# Refining a nanobody against a Pseudomonas DUF1090 protein

The starting design is a 124-residue nanobody directed at a DUF1090 family protein from Pseudomonas. Binding was never measured: every structure and outcome here is a computed prediction.

Target: MKRTALFFAAAVLASPAFAADDLCTVKMQQLDDNTNAMETLGSPLKEQVEEHKMMAEKARSAGNSEDCATHATKALELLMKTDSQVN

Starting nanobody: EVQLVESGGGLVQPGGSLRLSCAASGRTSGIYRMGWYRQAPGKGRELVAGISSRGDNTGYADSVKGRFTISRDNAKNTLYLQMNSLRPEDTAVYYCAFFRIVLVSSSRSNYFYWGQGTLVTVSS

Structure prediction before any mutation:
């Protein structure tokens, strides 16, 4: 006698994934939306954010959407490190 | 949403000092930066100084470095600009600005706020 085992392939999941092209586009738009805030940064944080933004733009132009998304995300993370302690 | 009211402008002689204040009220929570901008007659608005909401990251335009100091008092929700060694070319309307850091696209008017400005005149 056999017992039918229900096979559930757990779709283990990673968070919903964006294609690398889509993530690059979203992150670059987020950087563009924050141009005024980035202008107000002081050194050396300003240069670090600007360097990552530049590297993201370069990677996008070269068709490297993964590096684009990585650098754009890093630029945003650095910008957000100046977070509010005011409630 | 966010209201910004500048004060402290006036007439001052070259070499003098002046302290500007900007009282912020409304929905000032979240991740943001503030800054001082200025606009001289016939010129565009330019950054003078910027500051993080915690006060631990400050930036300055080259033309004011060493003469101006940006600071804030979080208990009073107030931004300051101490202006020393003033020059005639510092004459401008000075604006307080509040820039919320945006991660979700929506109405951009909810993320950029400006005061009405306070006039600084540096003249002998």
């Amino acid at each position: 006698m056999k017992r039918t085992a229900l096979f559930f392939a757990a779709a283990v999941l990673a968070s919903p994934a964006f294609a690398a092209d889509d993530l690059c586009t979203v992150k670059m738009q987020q950087l563009d939306d924050n141009t005024n805030a980035m202008e107000t940064l002081g050194s050396p944080l300003k240069e670090q954010v600007e360097e990552h933004k530049m590297m993201a733009e370069k990677a996008r132009s070269a068709g490297n959407s993964e590096d684009c998304a990585t650098h754009a995300t890093k630029a945003l993370e650095l910008l957000m490190k100046t977070d509010s302690q005011v409630n | 949403e966010v209201q910004l009211v500048e004060s402290g402008g006036g007439l001052v002689q070259p070499g003098g000092s002046l302290r500007l204040s900007c009282a912020a009220s409304g929905r000032t929570s979240g991740i943001y930066r503030m800054g001082w901008y200025r606009q001289a007659p016939g010129k565009g608005r330019e950054l003078v100084a910027g500051i993080s909401s915690r006060g631990d990251n400050t930036g300055y335009a080259d033309s004011v470095k060493g003469r101006f100091t940006i600071s804030r008092d979080n208990a009073k929700n107030t931004l300051y600009l101490q202006m020393n060694s003033l020059r005639p070319e510092d004459t401008a309307v000075y604006y307080c600005a509040f820039f919320r850091i945006v991660l979700v696209s929506s109405s951009r008017s909810n993320y950029f706020y400006w005061g009405q400005g306070t006039l600084v005149t540096v003249s002998s």

Numbering is sequential along each chain, without an antibody scheme. Residues are the nanobody's unless labelled as the target's.

The nanobody sits against a largely helical surface. CDR1's Arg33 hydrogen-bonds to target Thr40, while framework residues Tyr37 and Leu47 meet target Glu39. CDR2 reaches target Gly42 and Gln85, and CDR3 spans the target's Gln30–Thr40 stretch and its Leu79 and Met80.

## Design 1: Tyr32 to Arg, Gly59 to Ser

Tyr32 in CDR1 has no steady contact; Gly59 in CDR2 grazes target Thr40, Leu41 and Gly42. Judged against the starting design, the pair confers diminished predicted binding. Arg32 brushes target Met80, and Ser59 hydrogen-bonds to target Thr40's backbone. These added contacts leave the decline unexplained.

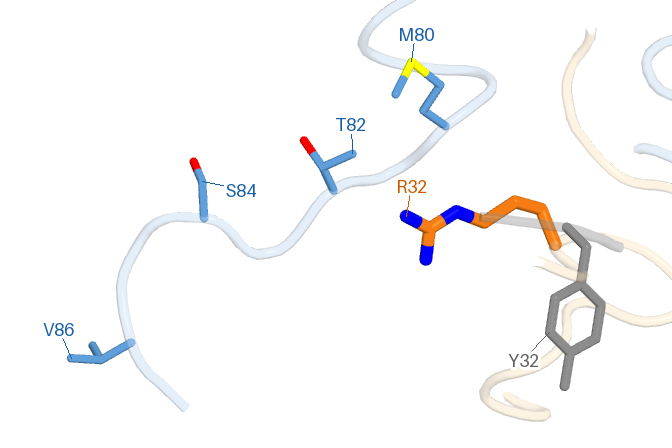
Tyr32 to Arg near target Met80 and Thr82, with the old side chain gray, the new one orange and target residues blue. Here and below, any dashes link polar atoms that lie close in one sampled model; the text counts only contacts that most of the models share.

## Design 2: Arg33 to Lys, Gly59 to Leu

Arg33 hydrogen-bonds to target Thr40's side chain and backbone, and Gly59 lies near the same residue. The modelled complex is greatly destabilized, and no reliable pose emerges. Lysine keeps the charge but lacks arginine's branched hydrogen-bonding group, while leucine adds bulk; either could be responsible.

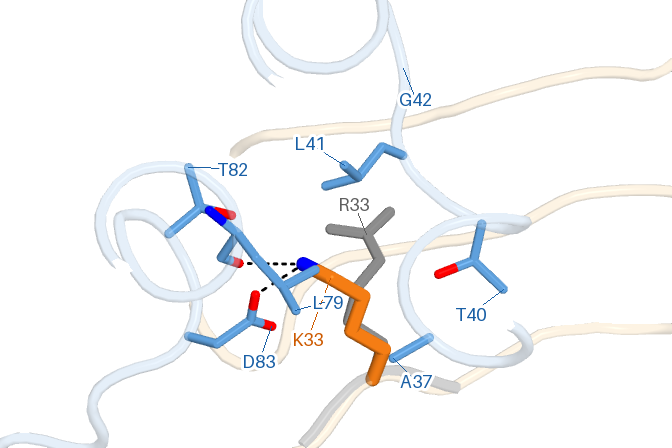
Arg33 to Lys near target Ala37, Thr40 and Leu41.

## Design 3: Arg33 to Ile, Leu103 to Phe

Arg33 also rests on target Ala37 and Leu41; CDR3's Leu103 lies against target Met80. In silico, these mutations should lower affinity. Phe103 adds target Leu76 and Leu79. Ile33 keeps the packing but cannot reproduce arginine's hydrogen bonds, and the framework's hold on target Glu39 loosens, perhaps outweighing the added nonpolar contact.

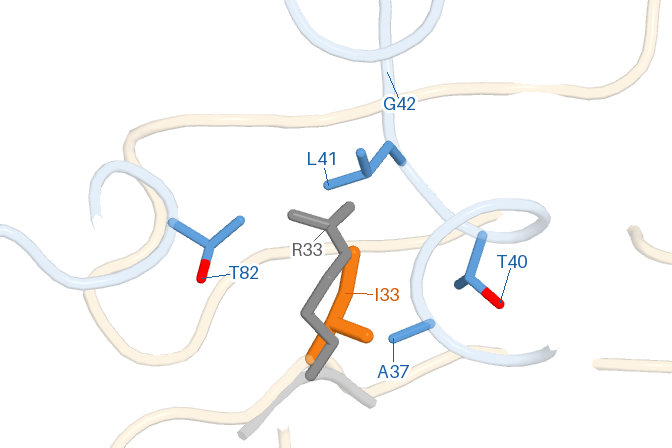
Arg33 to Ile near target Ala37, Thr40 and Leu41.

## Design 4: Gly50 to Ala, Val102 to Leu

Gly50 in CDR2 skims target Thr40. CDR3's Val102 touches target Asp33 and bonds through its backbone to target Asn34. Predicted binding is greatly diminished. Leu102 retains both contacts, Ala50 presses on target Thr40, and Arg33 gains a salt bridge to target Asp83. However, framework contacts with target Glu39 are lost, suggesting that even a methyl group may crowd this area.

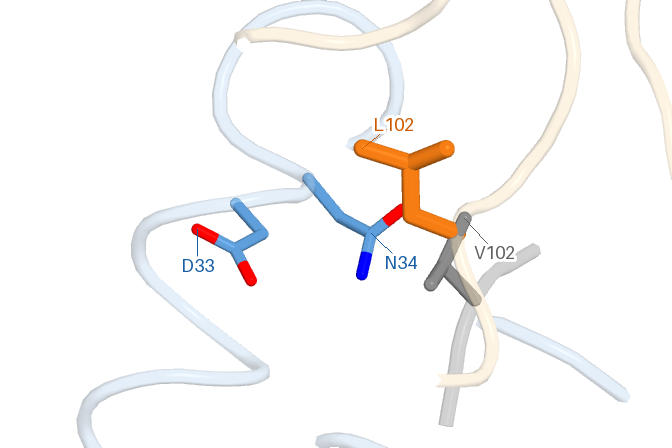
Val102 to Leu beside target Asp33 and Asn34.

## Design 5: Asn57 to Lys, Ile101 to Ser

CDR2's Asn57 hydrogen-bonds to target Gly42's backbone, and CDR3's Ile101 packs against target Leu79. The pair strongly destabilizes the predicted complex, leaving its placement uncertain. Replacing both a short amide and a hydrophobic side chain plausibly removes separate supports.

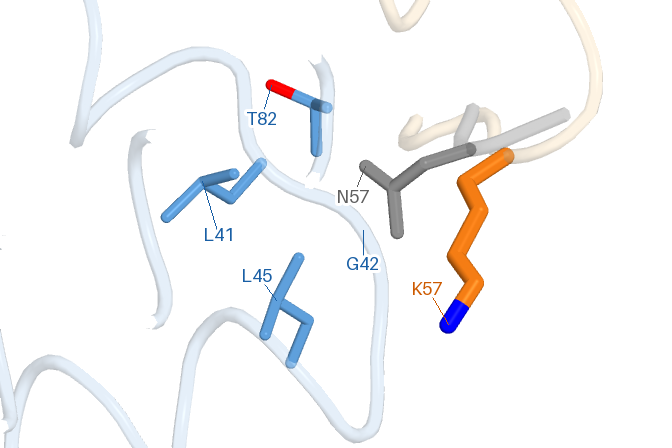
Asn57 to Lys, overlaid on the earlier pose near target Leu41 and Gly42.

## Design 6: Ile101 to Leu, Val102 to Ala

These neighbours rest on target Leu79 and Asp33, respectively. Changing them is expected to lower affinity. Leu101 extends to target Met80, and Ala102 preserves valine's contacts. No lost interaction explains the result, though alanine offers less packing surface.

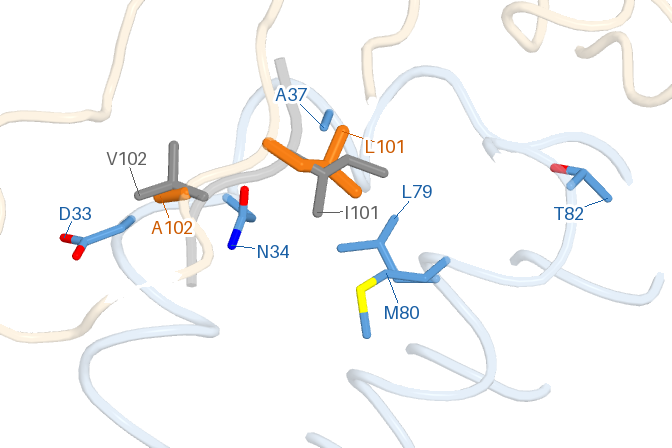
Ile101 to Leu and Val102 to Ala near target Asp33, Asn34, Leu79 and Met80.

## Design 7: Tyr32 to Met, Gly59 to Leu

Tyr32 has no lasting partner, and Gly59 only skirts target residues 40–42. Against the running best, still the starting design, modelled binding is much weaker. Met32 grazes target Asp83, and Leu59 packs against target Thr40 and Leu41. The nanobody shifts and Arg33 stops packing on target Thr40, as though leucine needs more room than exists.

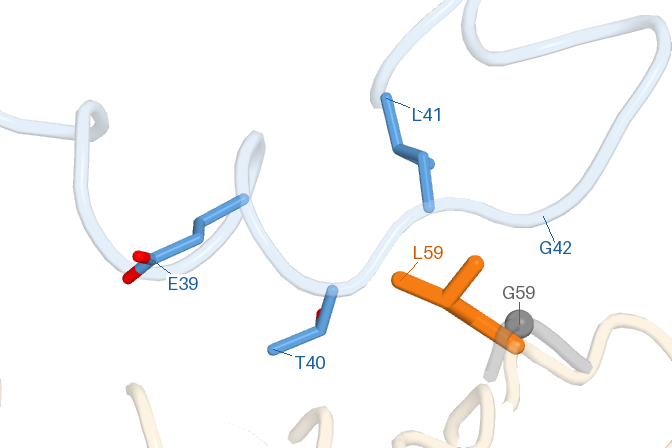
Gly59 to Leu beside target Thr40, Leu41 and Gly42.

## Design 8: Ile101 to Leu, Phe112 to Asp

Ile101 contacts target Leu79; CDR3's Phe112 lightly touches target Asp33 and Asn36. Together the mutations stabilize the predicted complex, and both are carried forward. Leu101 again adds target Met80, while Asp112 hydrogen-bonds to target Asn36. A carboxylate may suit that amide better than an aromatic ring does, although neither mutation is tested alone.

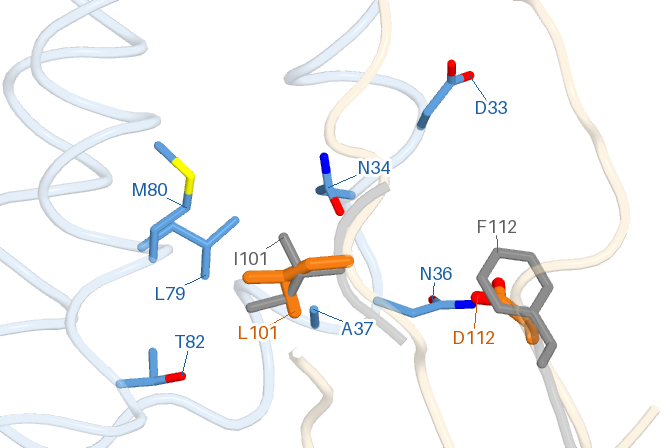
Ile101 to Leu and Phe112 to Asp near target Asn36, Leu79 and Met80.

## Design 9: Leu103 to Thr, Val104 to Tyr

Leu103 packs against target Met80, and neighbouring Val104 brushes target Gln30. In silico, the pair should raise affinity, and both join the running best. Thr103 only grazes target Gln30 and Met80, and Tyr104 skims target Val26, Gln30 and Asp33. Val102 gains a backbone hydrogen bond to target Gln30, so the benefit may lie in how the loop sits.

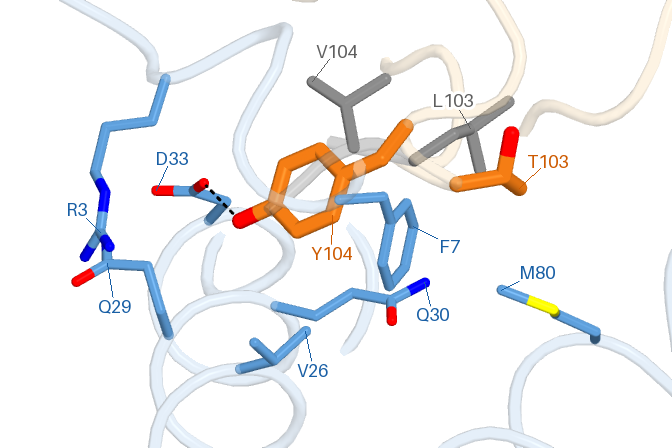
Leu103 to Thr and Val104 to Tyr near target Val26, Gln30, Asp33 and Met80.

## Design 10: Gly59 to Glu, Tyr104 to Arg

Gly59 borders target Thr40, and Tyr104 lies lightly along the helix bearing target Gln30. Predicted binding falls far below the running best, with no dependable pose. Crowding at position 59 would fit the earlier designs, but losing tyrosine may also matter.

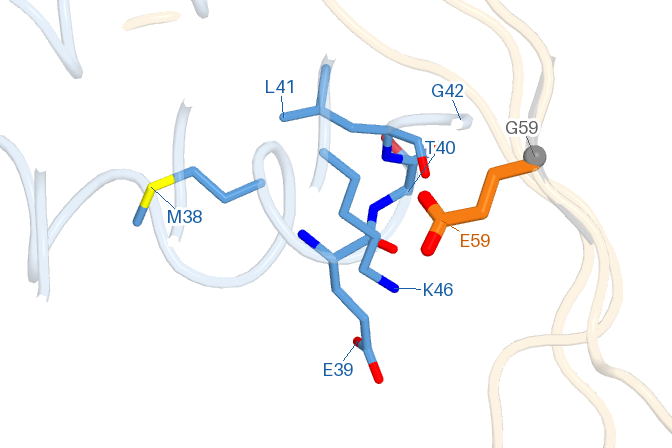
Gly59 to Glu, overlaid on the earlier pose near target Glu39, Thr40 and Leu41.

## Design 11: Phe99 to Leu, Thr103 to Glu

CDR3's Phe99 covers target Asn36, Ala37 and Thr40; Thr103 grazes target Gln30 and Met80. The computed complex is greatly destabilized. Glu103 packs on target Met80 and takes over Val102's backbone bond to target Gln30. Leu99 misses target Thr40, and Tyr37 stops packing on target Glu39. The broader ring probably fills this surface better.

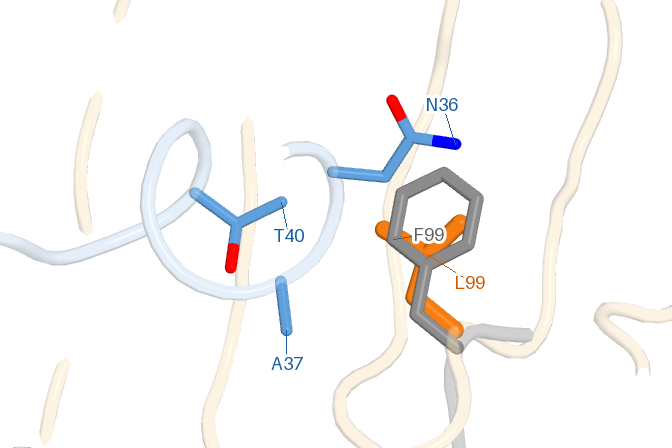
Phe99 to Leu beside target Asn36, Ala37 and Thr40.

## Design 12: Tyr32 to Trp, Ser53 to Ile

Neither Tyr32 nor CDR2's Ser53 holds a steady contact. Replacing them should lower affinity in silico. Trp32 finds no partner, while Ile53 packs against target Asp83 and Val86. A nonpolar group may be a poor neighbour for that carboxylate, but the cause is unclear.

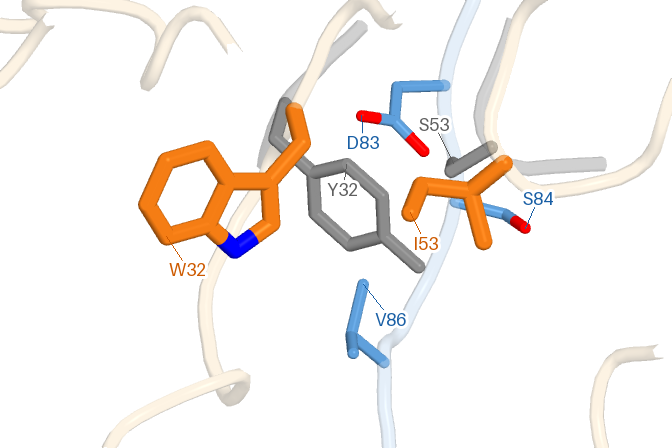
Ser53 to Ile and Tyr32 to Trp, with target Asp83, Ser84 and Val86.

## Design 13: Gly50 to Leu, Val102 to Asn

Gly50 skims target Thr40. Val102 packs on target Asp33 and Asn34, its backbone bonding to target Gln30 and Asn34. The pair confers greatly diminished predicted binding and no trustworthy pose. Leucine may obstruct the approach, or asparagine may pack less well than valine.

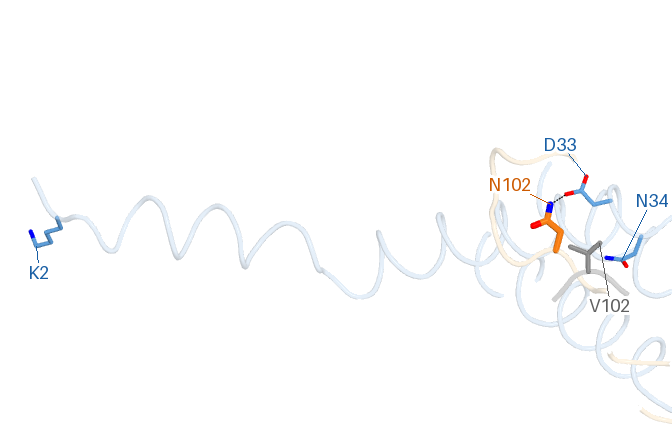
Val102 to Asn near target Asp33 and Asn34.

## Design 14: Gly30 to Glu, Gly50 to Leu

CDR1's Gly30 has no consistent contact, whereas Gly50 adjoins target Thr40. The modelled complex is severely destabilized, its arrangement unresolved. Leu50 is shared with the previous design, making bulk there the likelier cause.

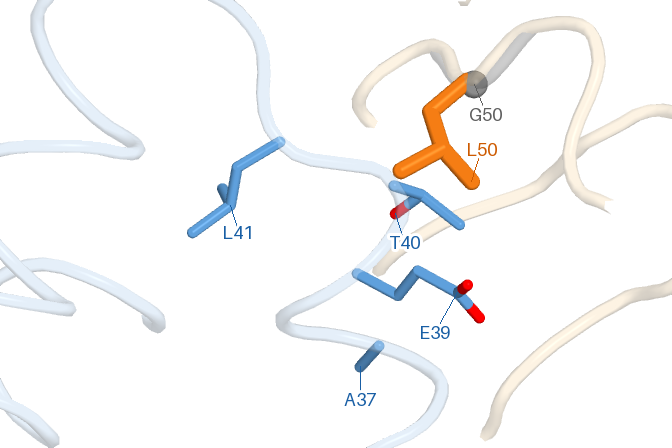
Gly50 to Leu, overlaid on the earlier pose near target Glu39, Thr40 and Leu41.

## Design 15: Gly50 to Asp, Ser53 to Thr

Gly50 faces target Thr40, and Ser53 lacks a stable partner. Affinity is expected to drop sharply, and no convincing pose appears. Small, large and charged replacements for Gly50 have all accompanied steep losses, suggesting a lack of space, though each comes with another mutation.

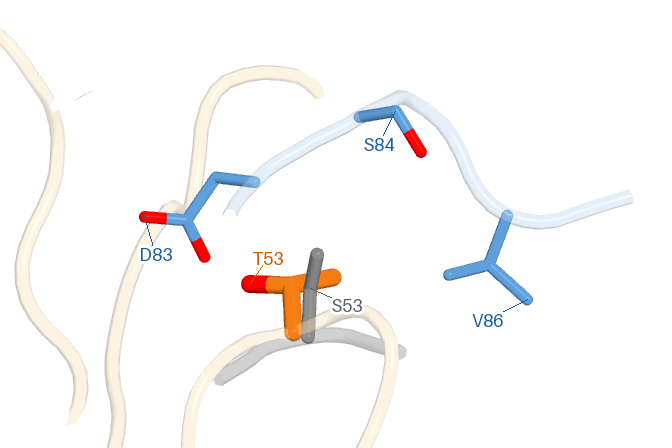
Ser53 to Thr, overlaid on the earlier pose near target Asp83, Ser84 and Val86.

## Design 16: Asn57 to Thr, Leu101 to Asn

Asn57 bonds to target Gly42, and Leu101 covers target Leu79 and Met80. Judged against the running best, predicted binding is greatly diminished. Thr57 loses its bond, and Asn101 keeps only target Met80. The nanobody shifts, bringing Tyr32 onto the target but pulling Val102 from target Asn34. As in design 5, losing the amide and the hydrophobic side chain together appears costly.

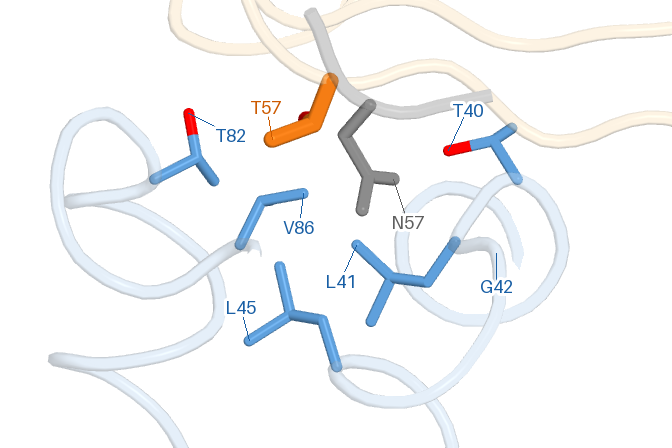
Asn57 to Thr near target Leu41, Gly42 and Leu45.

## Design 17: Ile31 to Leu, Asp56 to Thr

In the running best, CDR1's Ile31 has no steady contact, and CDR2's Asp56 grazes target Thr82. The pair stabilizes the predicted complex, and both mutations are kept. Leu31 brushes target Met80; Thr56 brushes target Thr82 and Asp83. Such light contacts explain little, but removing a negative charge near target Asp83 may ease repulsion.

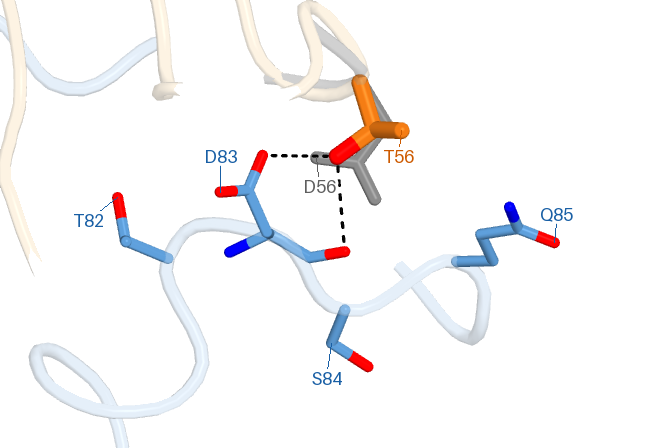
Asp56 to Thr near target Thr82 and Asp83.

## What this target wants from a binder

Design 17 is the overall best, with a confidently modelled interface and far better predicted binding than the start. It carries Leu31, Thr56, Leu101, Thr103, Tyr104 and Asp112.

Final nanobody: EVQLVESGGGLVQPGGSLRLSCAASGRTSGLYRMGWYRQAPGKGRELVAGISSRGTNTGYADSVKGRFTISRDNAKNTLYLQMNSLRPEDTAVYYCAFFRLVTYSSSRSNYDYWGQGTLVTVSS

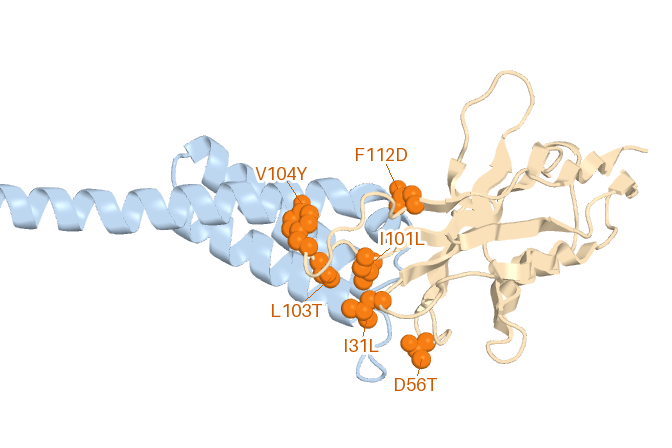
The final complex, with the target pale blue, the nanobody pale orange and mutated side chains as orange spheres.

The predictions favor keeping Arg33's hydrogen bonds and Phe99's ring on target Thr40, Tyr37 and Leu47 against target Glu39, and Asn57's amide at target Gly42. In CDR3, they favor hydrophobic Leu101 on target Leu79 and Met80, Val102 with its backbone bonded to target Gln30 and Asn34, and a hydrogen-bond acceptor, Asp112, at target Asn36. In the final model, Thr103 packs on target Met80 and Tyr104 hydrogen-bonds to target Asp33. Ser52, Ser53 and Arg54's backbone hydrogen-bond to target Asp83, with neutral Thr56 nearby.

Because all mutations come in pairs, individual preferences remain inferences. The predictions argue most consistently against any side chain at Gly50 or Gly59, against polar replacements at position 101, and against gaining new contacts at the expense of those around target Glu39 and Thr40.